# Reshaping a minibinder against a DUF1330 protein

The target is a DUF1330 domain-containing protein from Gammaproteobacteria. Its binding site spans a helix and neighbouring strands and loops, with nonpolar side chains lying among charged ones.

Target sequence: MTFYSVMAITPTDDSWVPEYMRAIKGLVDKHHGQFLARTNRHQRLEGRGEDAAVRIIVAWPSKQAALDFLNDAEYAPHLAARSRGAINHHFLIEGCVNL

Starting 80-residue minibinder: EEEEEDDEGLSPEEREARRIARLQRKAFLEILDLMWDFLDKHGEEDEERWERVVKFFKENAGNRDYVKMLARVKEILEGQ

The predicted pose of the binder on its target:
Amino acid sequence: MTFYSVMAITPTDDSWVPEYMRAIKGLVDKHHGQFLARTNRHQRLEGRGEDAAVRIIVAWPSKQAALDFLNDAEYAPHLAARSRGAINHHFLIEGCVNL
Amino acid sequence: EEEEEDDEGLSPEEREARRIARLQRKAFLEILDLMWDFLDKHGEEDEERWERVVKFFKENAGNRDYVKMLARVKEILEGQ
Repeated sequence: MTFYSVMAITPTDDSWVPEYMRAIKGLVDKHHGQFLARTNRHQRLEGRGEDAAVRIIVAWPSKQAALDFLNDAEYAPHLAARSRGAINHHFLIEGCVNL
Repeated sequence: EEEEEDDEGLSPEEREARRIARLQRKAFLEILDLMWDFLDKHGEEDEERWERVVKFFKENAGNRDYVKMLARVKEILEGQ
């Protein structure tokens, strides 16, 4: 069952970003994820609030693959840096059409 | 810069500061795109150029003049 990471990220400090960017490309690939979107080119069609700086969608072959990525020891320092240096909204969504 | 719709009610100094901030944000996002495209094209094949731009970015992060930094990042990553 495909799962999706759906993220909206607004950096509040940018010193962590280059190393994070390189790490995430490698780690997503290591865990068989595929970037479907990573862009600042997005448009609010409805709703209120501030727009995120970057939107990201990653497809994972399974829930376990997404969780293995999130729990990867190599990722841990980069996750911590992003958590301190950005406003983050992050969901893992099951790729099904059910309620 | 009355063409910038979010400036209503701001002093001239505040409007100019916001205009500058938007230009710097645009430059920052452009730097990120250049770095991402470099990683996508070269992966780990060109570690030397990657490390040069990362070092430059970190040494200049407190400066926050991303417009100026963008020119240098292009030089490093595009072989200028």

All structures and binding effects described here were inferred by computation rather than observed experimentally. Each step applied one or more swaps to the binder's parent sequence, meaning the best design up to that point.

## Step 1: R25V+L29I+F57L+R64Q

With R25V+L29I+F57L+R64Q, the modelled interface deteriorated. Binder F57 had rested against target D14 and P18, whereas leucine only grazed P18, and Q64 gave up the salt bridges to target D13 and D14. Binder I29 still met target N40, so the losses around D14 seem the likelier cause.

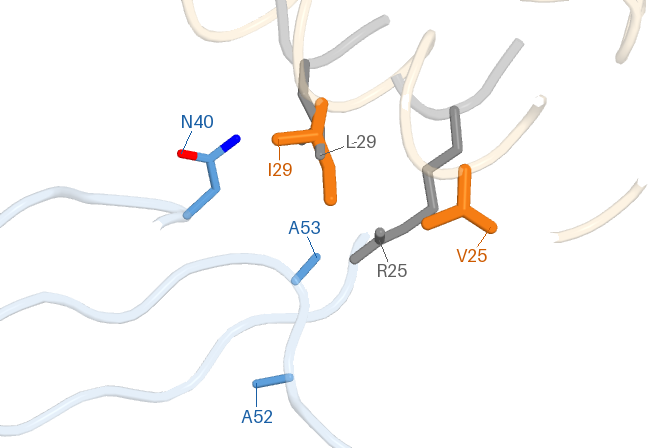
L29I and R25V near target N40, A52 and A53, with old side chains gray, new ones orange and target residues blue. These views use one predicted model apiece and draw its polar contacts as dashes; the text goes by what most predictions agree on, which may be fewer bonds.

## Step 2: L29F+M35R+A61V

L29F+M35R+A61V was predicted to destabilize the complex severely, and the binder could not be placed reliably. Binder M35 had covered target P18. A charge against that nonpolar ring is a plausible culprit, though there were no dependable new contacts to inspect.

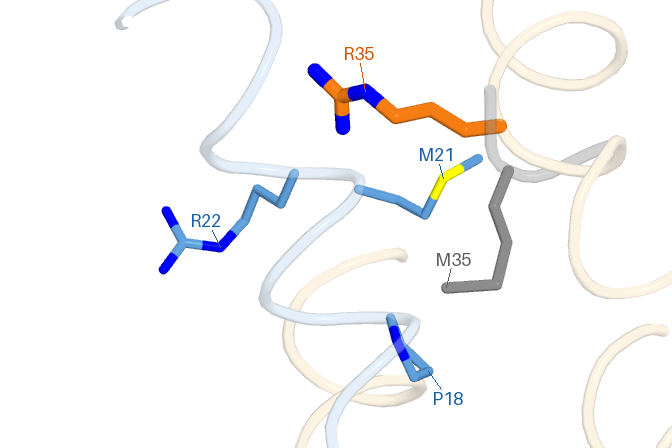
M35R with target P18, M21 and R22.

## Step 3: F28D+E47P+E51W+F57M

The modelled interface deteriorated sharply under F28D+E47P+E51W+F57M, leaving no trustworthy docking arrangement. These swaps removed two rings that lay against target D14 and two glutamates paired with target R22. Proline may also have disturbed the binder's second helix.

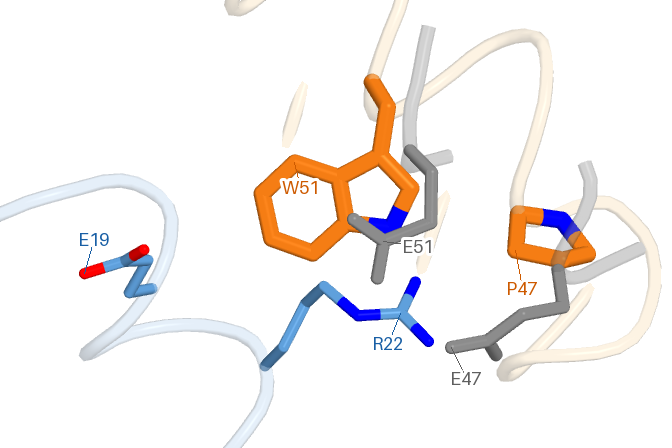
E51W and E47P with target E19 and R22.

## Step 4: F28W+L39I+E47L+E51A

F28W+L39I+E47L+E51A left the modelled interface about as good as before, and the starting design remained the parent sequence. Binder I39 kept leucine's contacts with target M21, R22 and K25, while position 28 shifted from target D14 to V17. Both salt bridges to target R22 disappeared, suggesting that they were dispensable or that other changes compensated.

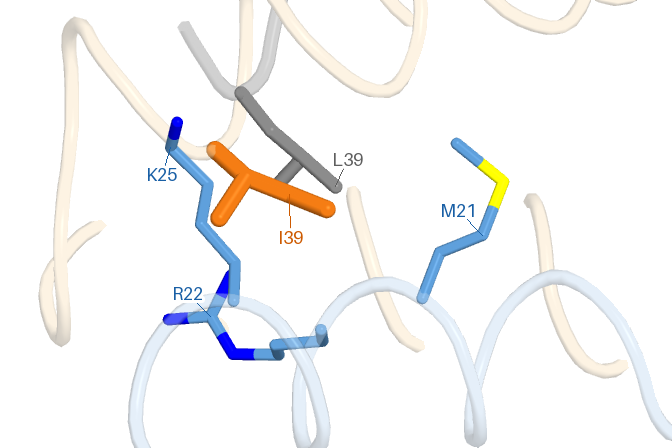
L39I with target M21, R22 and K25.

## Step 5: M69K

The single swap M69K was predicted to stabilize the complex and was kept. Methionine, on the binder's third helix, had no lasting target contact; lysine formed a salt bridge with target D14. Its long, positive side chain suits this acidic loop, and the gain apparently outweighed some lost packing by binder F28 and L39.

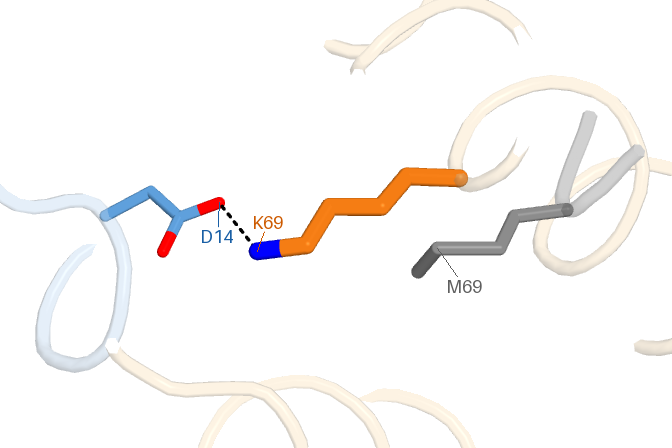
M69K with target D14.

## Step 6: R49K+E51D+V54S+N63D

The modelled interface improved with R49K+E51D+V54S+N63D, which became the parent sequence. The swapped residues' own contacts do not explain it: none gained a firm partner, and S54 lost valine's packing against target E19. The benefit may have been indirect, since binder D33 now paired with target R41 and binder W50 hydrogen-bonded to the backbone of target P18.

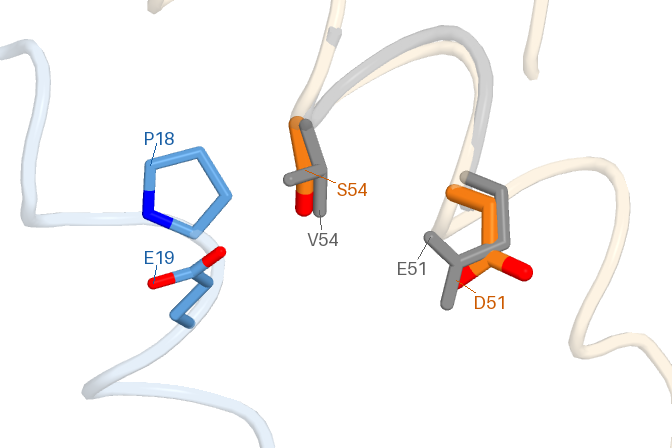
V54S and E51D with target P18 and E19.

## Step 7: R25N+L32M+E47K+K58Q

R25N+L32M+E47K+K58Q was predicted to destabilize the complex. Glutamine could not sustain the salt bridge from binder K58 to target E19, and binder K47 brought a positive side chain against target R22. Poorer charge matching probably outweighed the packing gained elsewhere.

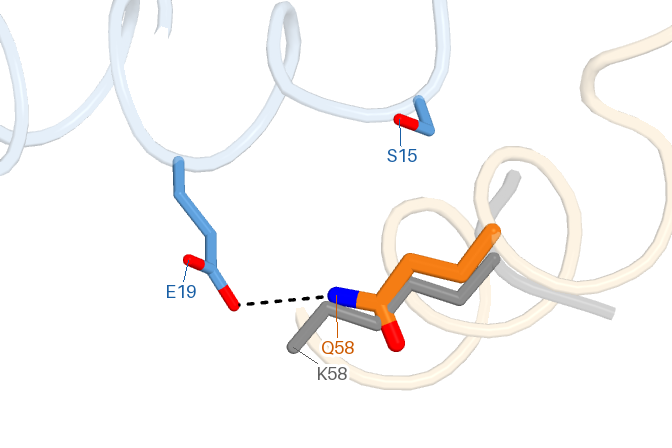
K58Q with target S15 and E19.

## Step 8: F28Y+L39E+G43A

After F28Y+L39E+G43A, the modelled interface deteriorated greatly. Binder Y28 still lay against target P11, and position 43 stayed out of contact. The clearest change was at binder position 39, where leucine had covered target M21 and glutamate met K25 instead. Losing that nonpolar cover may have been costly.

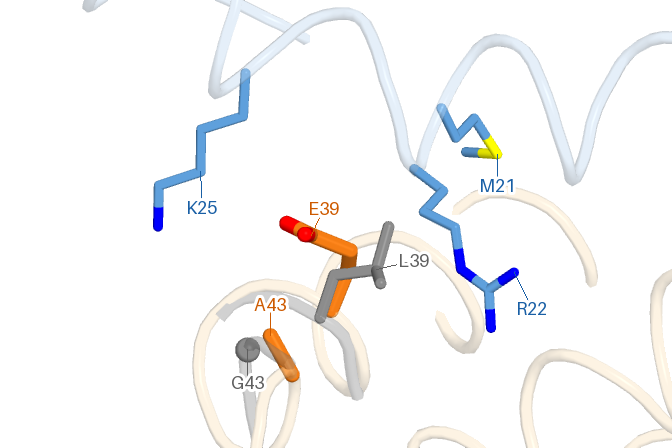
L39E and G43A with target M21, R22 and K25.

## Step 9: F28V+W36Q+D40A+K58E

The swaps F28V+W36Q+D40A+K58E were predicted to destabilize the complex. The broad ring of binder W36 had spanned target M21 and R38, which glutamine merely brushed, and binder V28 fell short of target P11. Salt bridges to target R38 and E19 also went, so no single loss can take the blame.

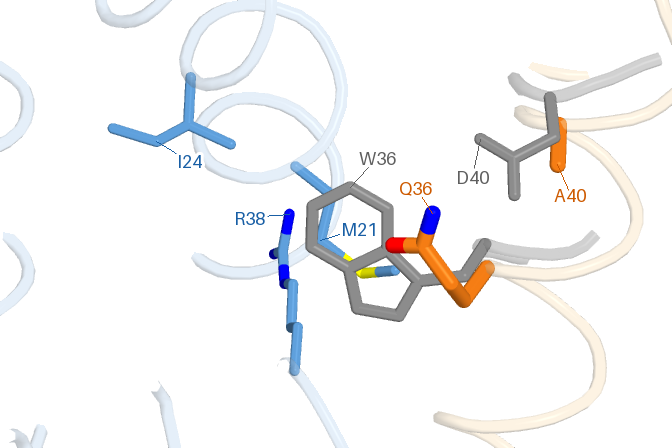
W36Q and D40A with target M21, I24 and R38.

## Step 10: L32I+D40A+F57S

With L32I+D40A+F57S, the modelled interface deteriorated markedly. Binder I32 gained packing against target P11 and V17, but A40 lost the bridge to target R38, and S57 held target P18 while releasing D14. A small, polar serine probably could not replace the surface buried by phenylalanine.

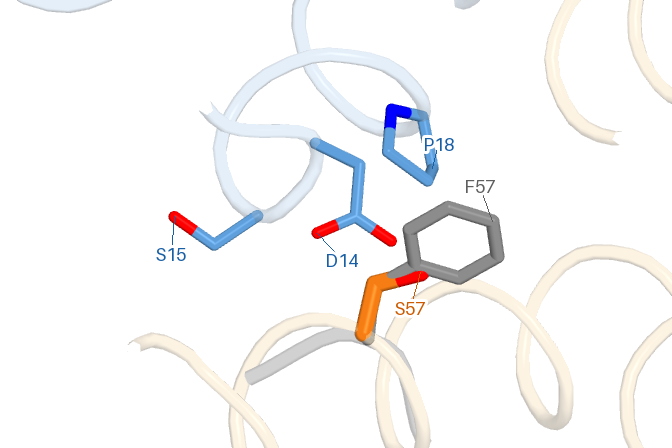
F57S with target D14, S15 and P18.

## Step 11: L32W+G43E+F57E+K69N

L32W+G43E+F57E+K69N was predicted to destabilize the complex strongly. Target D14 lost its salt bridge to binder K69 and acquired a negative neighbour in binder E57. That repulsion and lost pairing likely overwhelmed any benefit from binder W32 spreading over target P11, V17, M21 and V54.

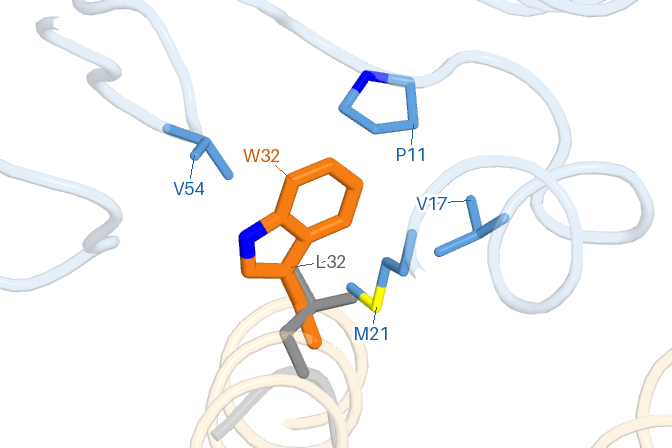
L32W with target P11, V17, M21 and V54.

## Step 12: E45S

The modelled interface was essentially unchanged by E45S, which was not kept. Neither glutamate nor serine at this binder loop position engaged the target consistently.

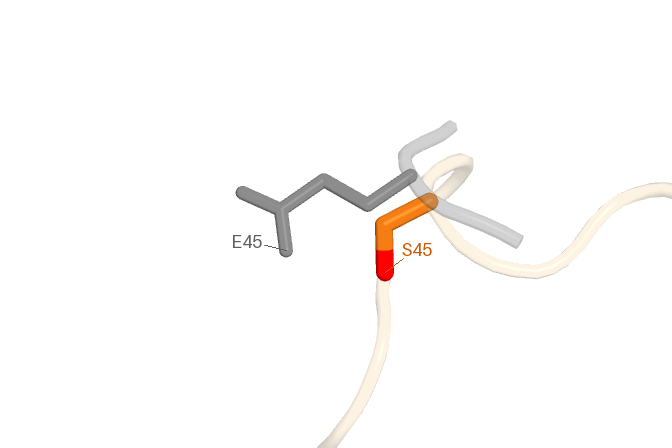
E45S, with no target residue near enough to draw.

## Step 13: E1S+W50M+Y66K

E1S+W50M+Y66K improved the modelled interface and was carried forward. At binder position 66, tyrosine's hydrogen bond to target D14 became a lysine salt bridge, joining the one from binder K69. This is the likeliest source of the gain, since binder S1 made no lasting contact and M50 retained only target R22 among tryptophan's partners, giving up P18 and M21.

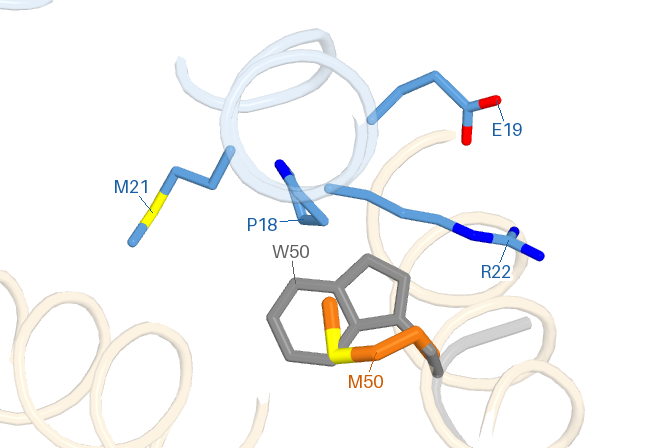
W50M with target P18, E19, M21 and R22.

## Step 14: R25A+M35E+M50E

R25A+M35E+M50E was predicted to destabilize the complex drastically, and no credible binding geometry emerged. In the parent sequence, R25 had hydrogen-bonded to the backbone of target A52, M35 had covered target P18 and M21, and M50 had leaned on target R22. Charges of both signs at binder position 35 had now accompanied a collapse, suggesting that it needs a nonpolar residue.

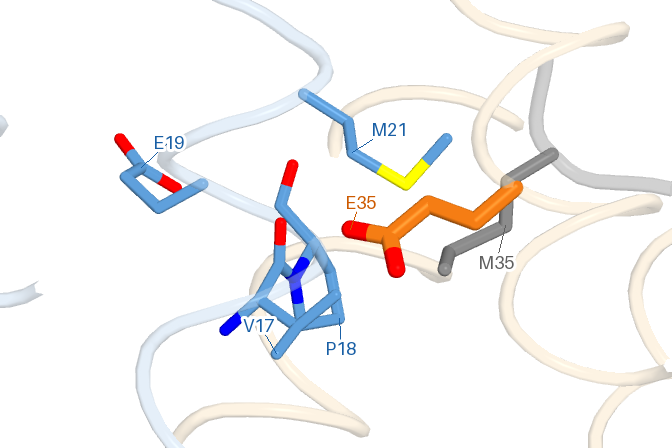
M35E laid onto the earlier design's pose, with target V17, P18, E19 and M21.

## Step 15: R25E+L29R+F57I+K69T

The modelled interface deteriorated steeply with R25E+L29R+F57I+K69T. Each swap surrendered a target contact: E25 the backbone bond to A52, R29 the packing against N40, I57 the contact with S15, and T69 the salt bridge to D14. Given the benefit of M69K alone, removing that lysine probably contributed.

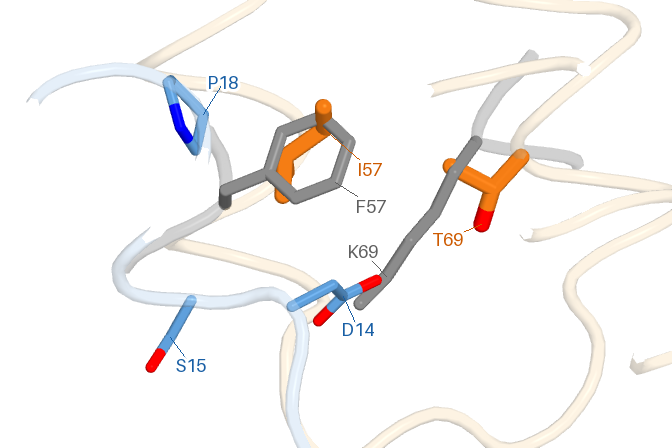
F57I and K69T with target D14, S15 and P18.

## Step 16: D33N+M35I+V67I+A71E

D33N+M35I+V67I+A71E was predicted to stabilize the complex and became the parent sequence. Binder I35 preserved the nonpolar cover over target P18 and M21. Binder N33 kept the hydrogen bond to target N40 but lost the bridge to target R38, which binder D40 took over. Binder L32 also settled against target M21, while binder I67 and E71 stayed off the interface. The gain may reflect these small readjustments together.

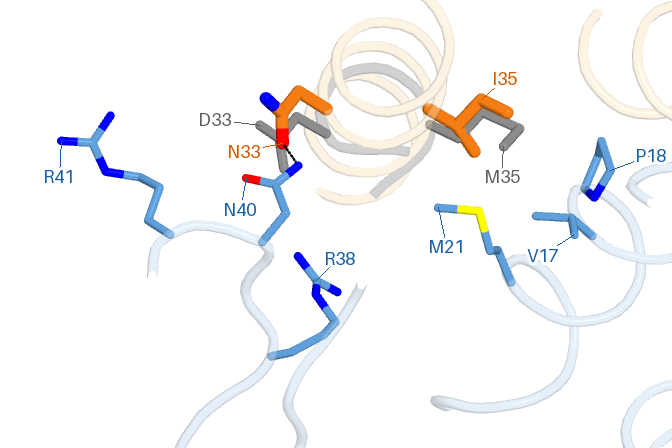
M35I and D33N with target V17, P18, M21, R38, N40 and R41.

## Step 17: S1T+F28Y+L39R+K58R

Under S1T+F28Y+L39R+K58R, the modelled interface deteriorated badly. Binder R39 left target M21 and, despite hydrogen-bonding to the backbone of target R22, placed like charges close together. Binder R58 also failed to keep the bridge to target E19. As in step 8, a charge at position 39 looks unsuitable, although both variants also carried F28Y.

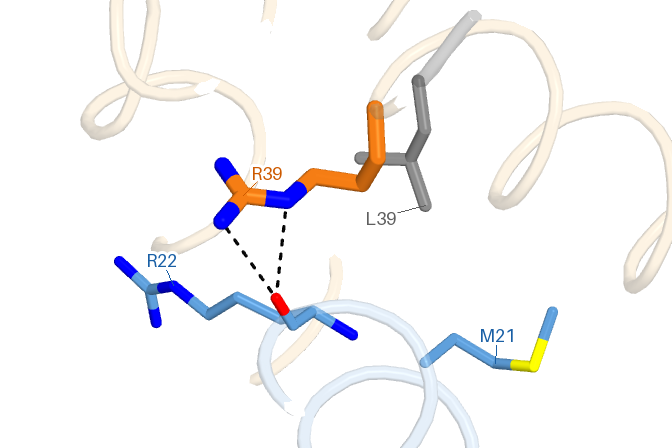
L39R with target M21 and R22.

## Step 18: N33S+S54D+K69R

N33S+S54D+K69R was predicted to destabilize the complex greatly. Binder R69 kept the bridge to target D14, and binder D54 added one to target R22. However, binder positions 29 and 33 lost their hydrogen bonds to target N40, and binder W36 lost target T39 and V54. Loosening on that side may have mattered, but the contacts do not fully explain so large a drop.

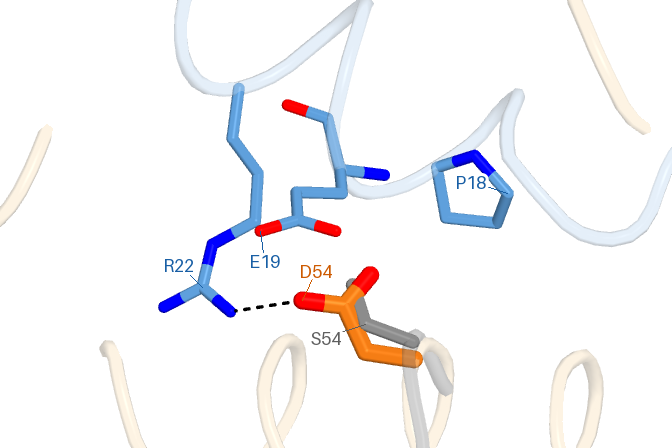
S54D with target P18, E19 and R22.

## The resulting design

The best design came from step 16 and combined the swaps of steps 5, 6, 13 and 16. Its interface was confidently predicted and, as modelled, much improved over the start.

Final sequence: SEEEEDDEGLSPEEREARRIARLQRKAFLEILNLIWDFLDKHGEEDEEKMDRVSKFFKENAGDRDKIKKLERVKEILEGQ

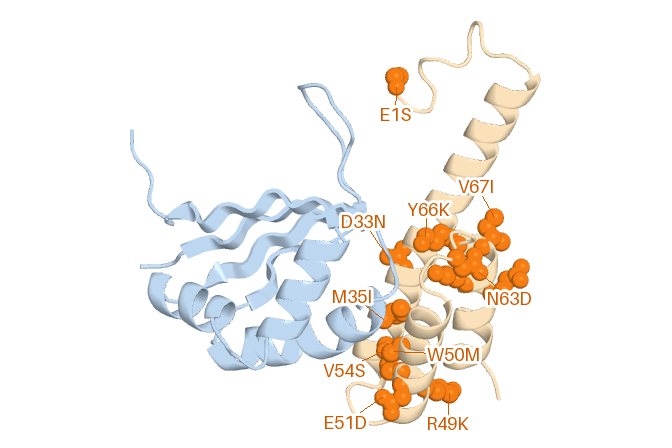
The whole final complex, with the target pale blue, the binder pale orange and side chains that differ from the start as orange spheres.

## What this target wants from a binder

The predictions favor lysines facing the target's acidic residues: binder K66 and K69 at target D14, and binder K58 at target E19. Only K69's benefit was isolated; the other preferences are inferred from grouped swaps.

They also favor nonpolar cover over target P18 and M21, supplied by binder L32, methionine or isoleucine at 35, leucine or isoleucine at 39, and the rings of W36 and F57. Around this core, binder F28 met target P11, binder L29 and N33 held target N40, and binder D40 paired with target R38.

The predictions argue against charges at binder positions 35 and 39, smaller replacements for W36 or F57, and acidic side chains beside target D14. Salt bridges to target R22 appeared less valuable than keeping the nonpolar core and the contacts around D14 intact.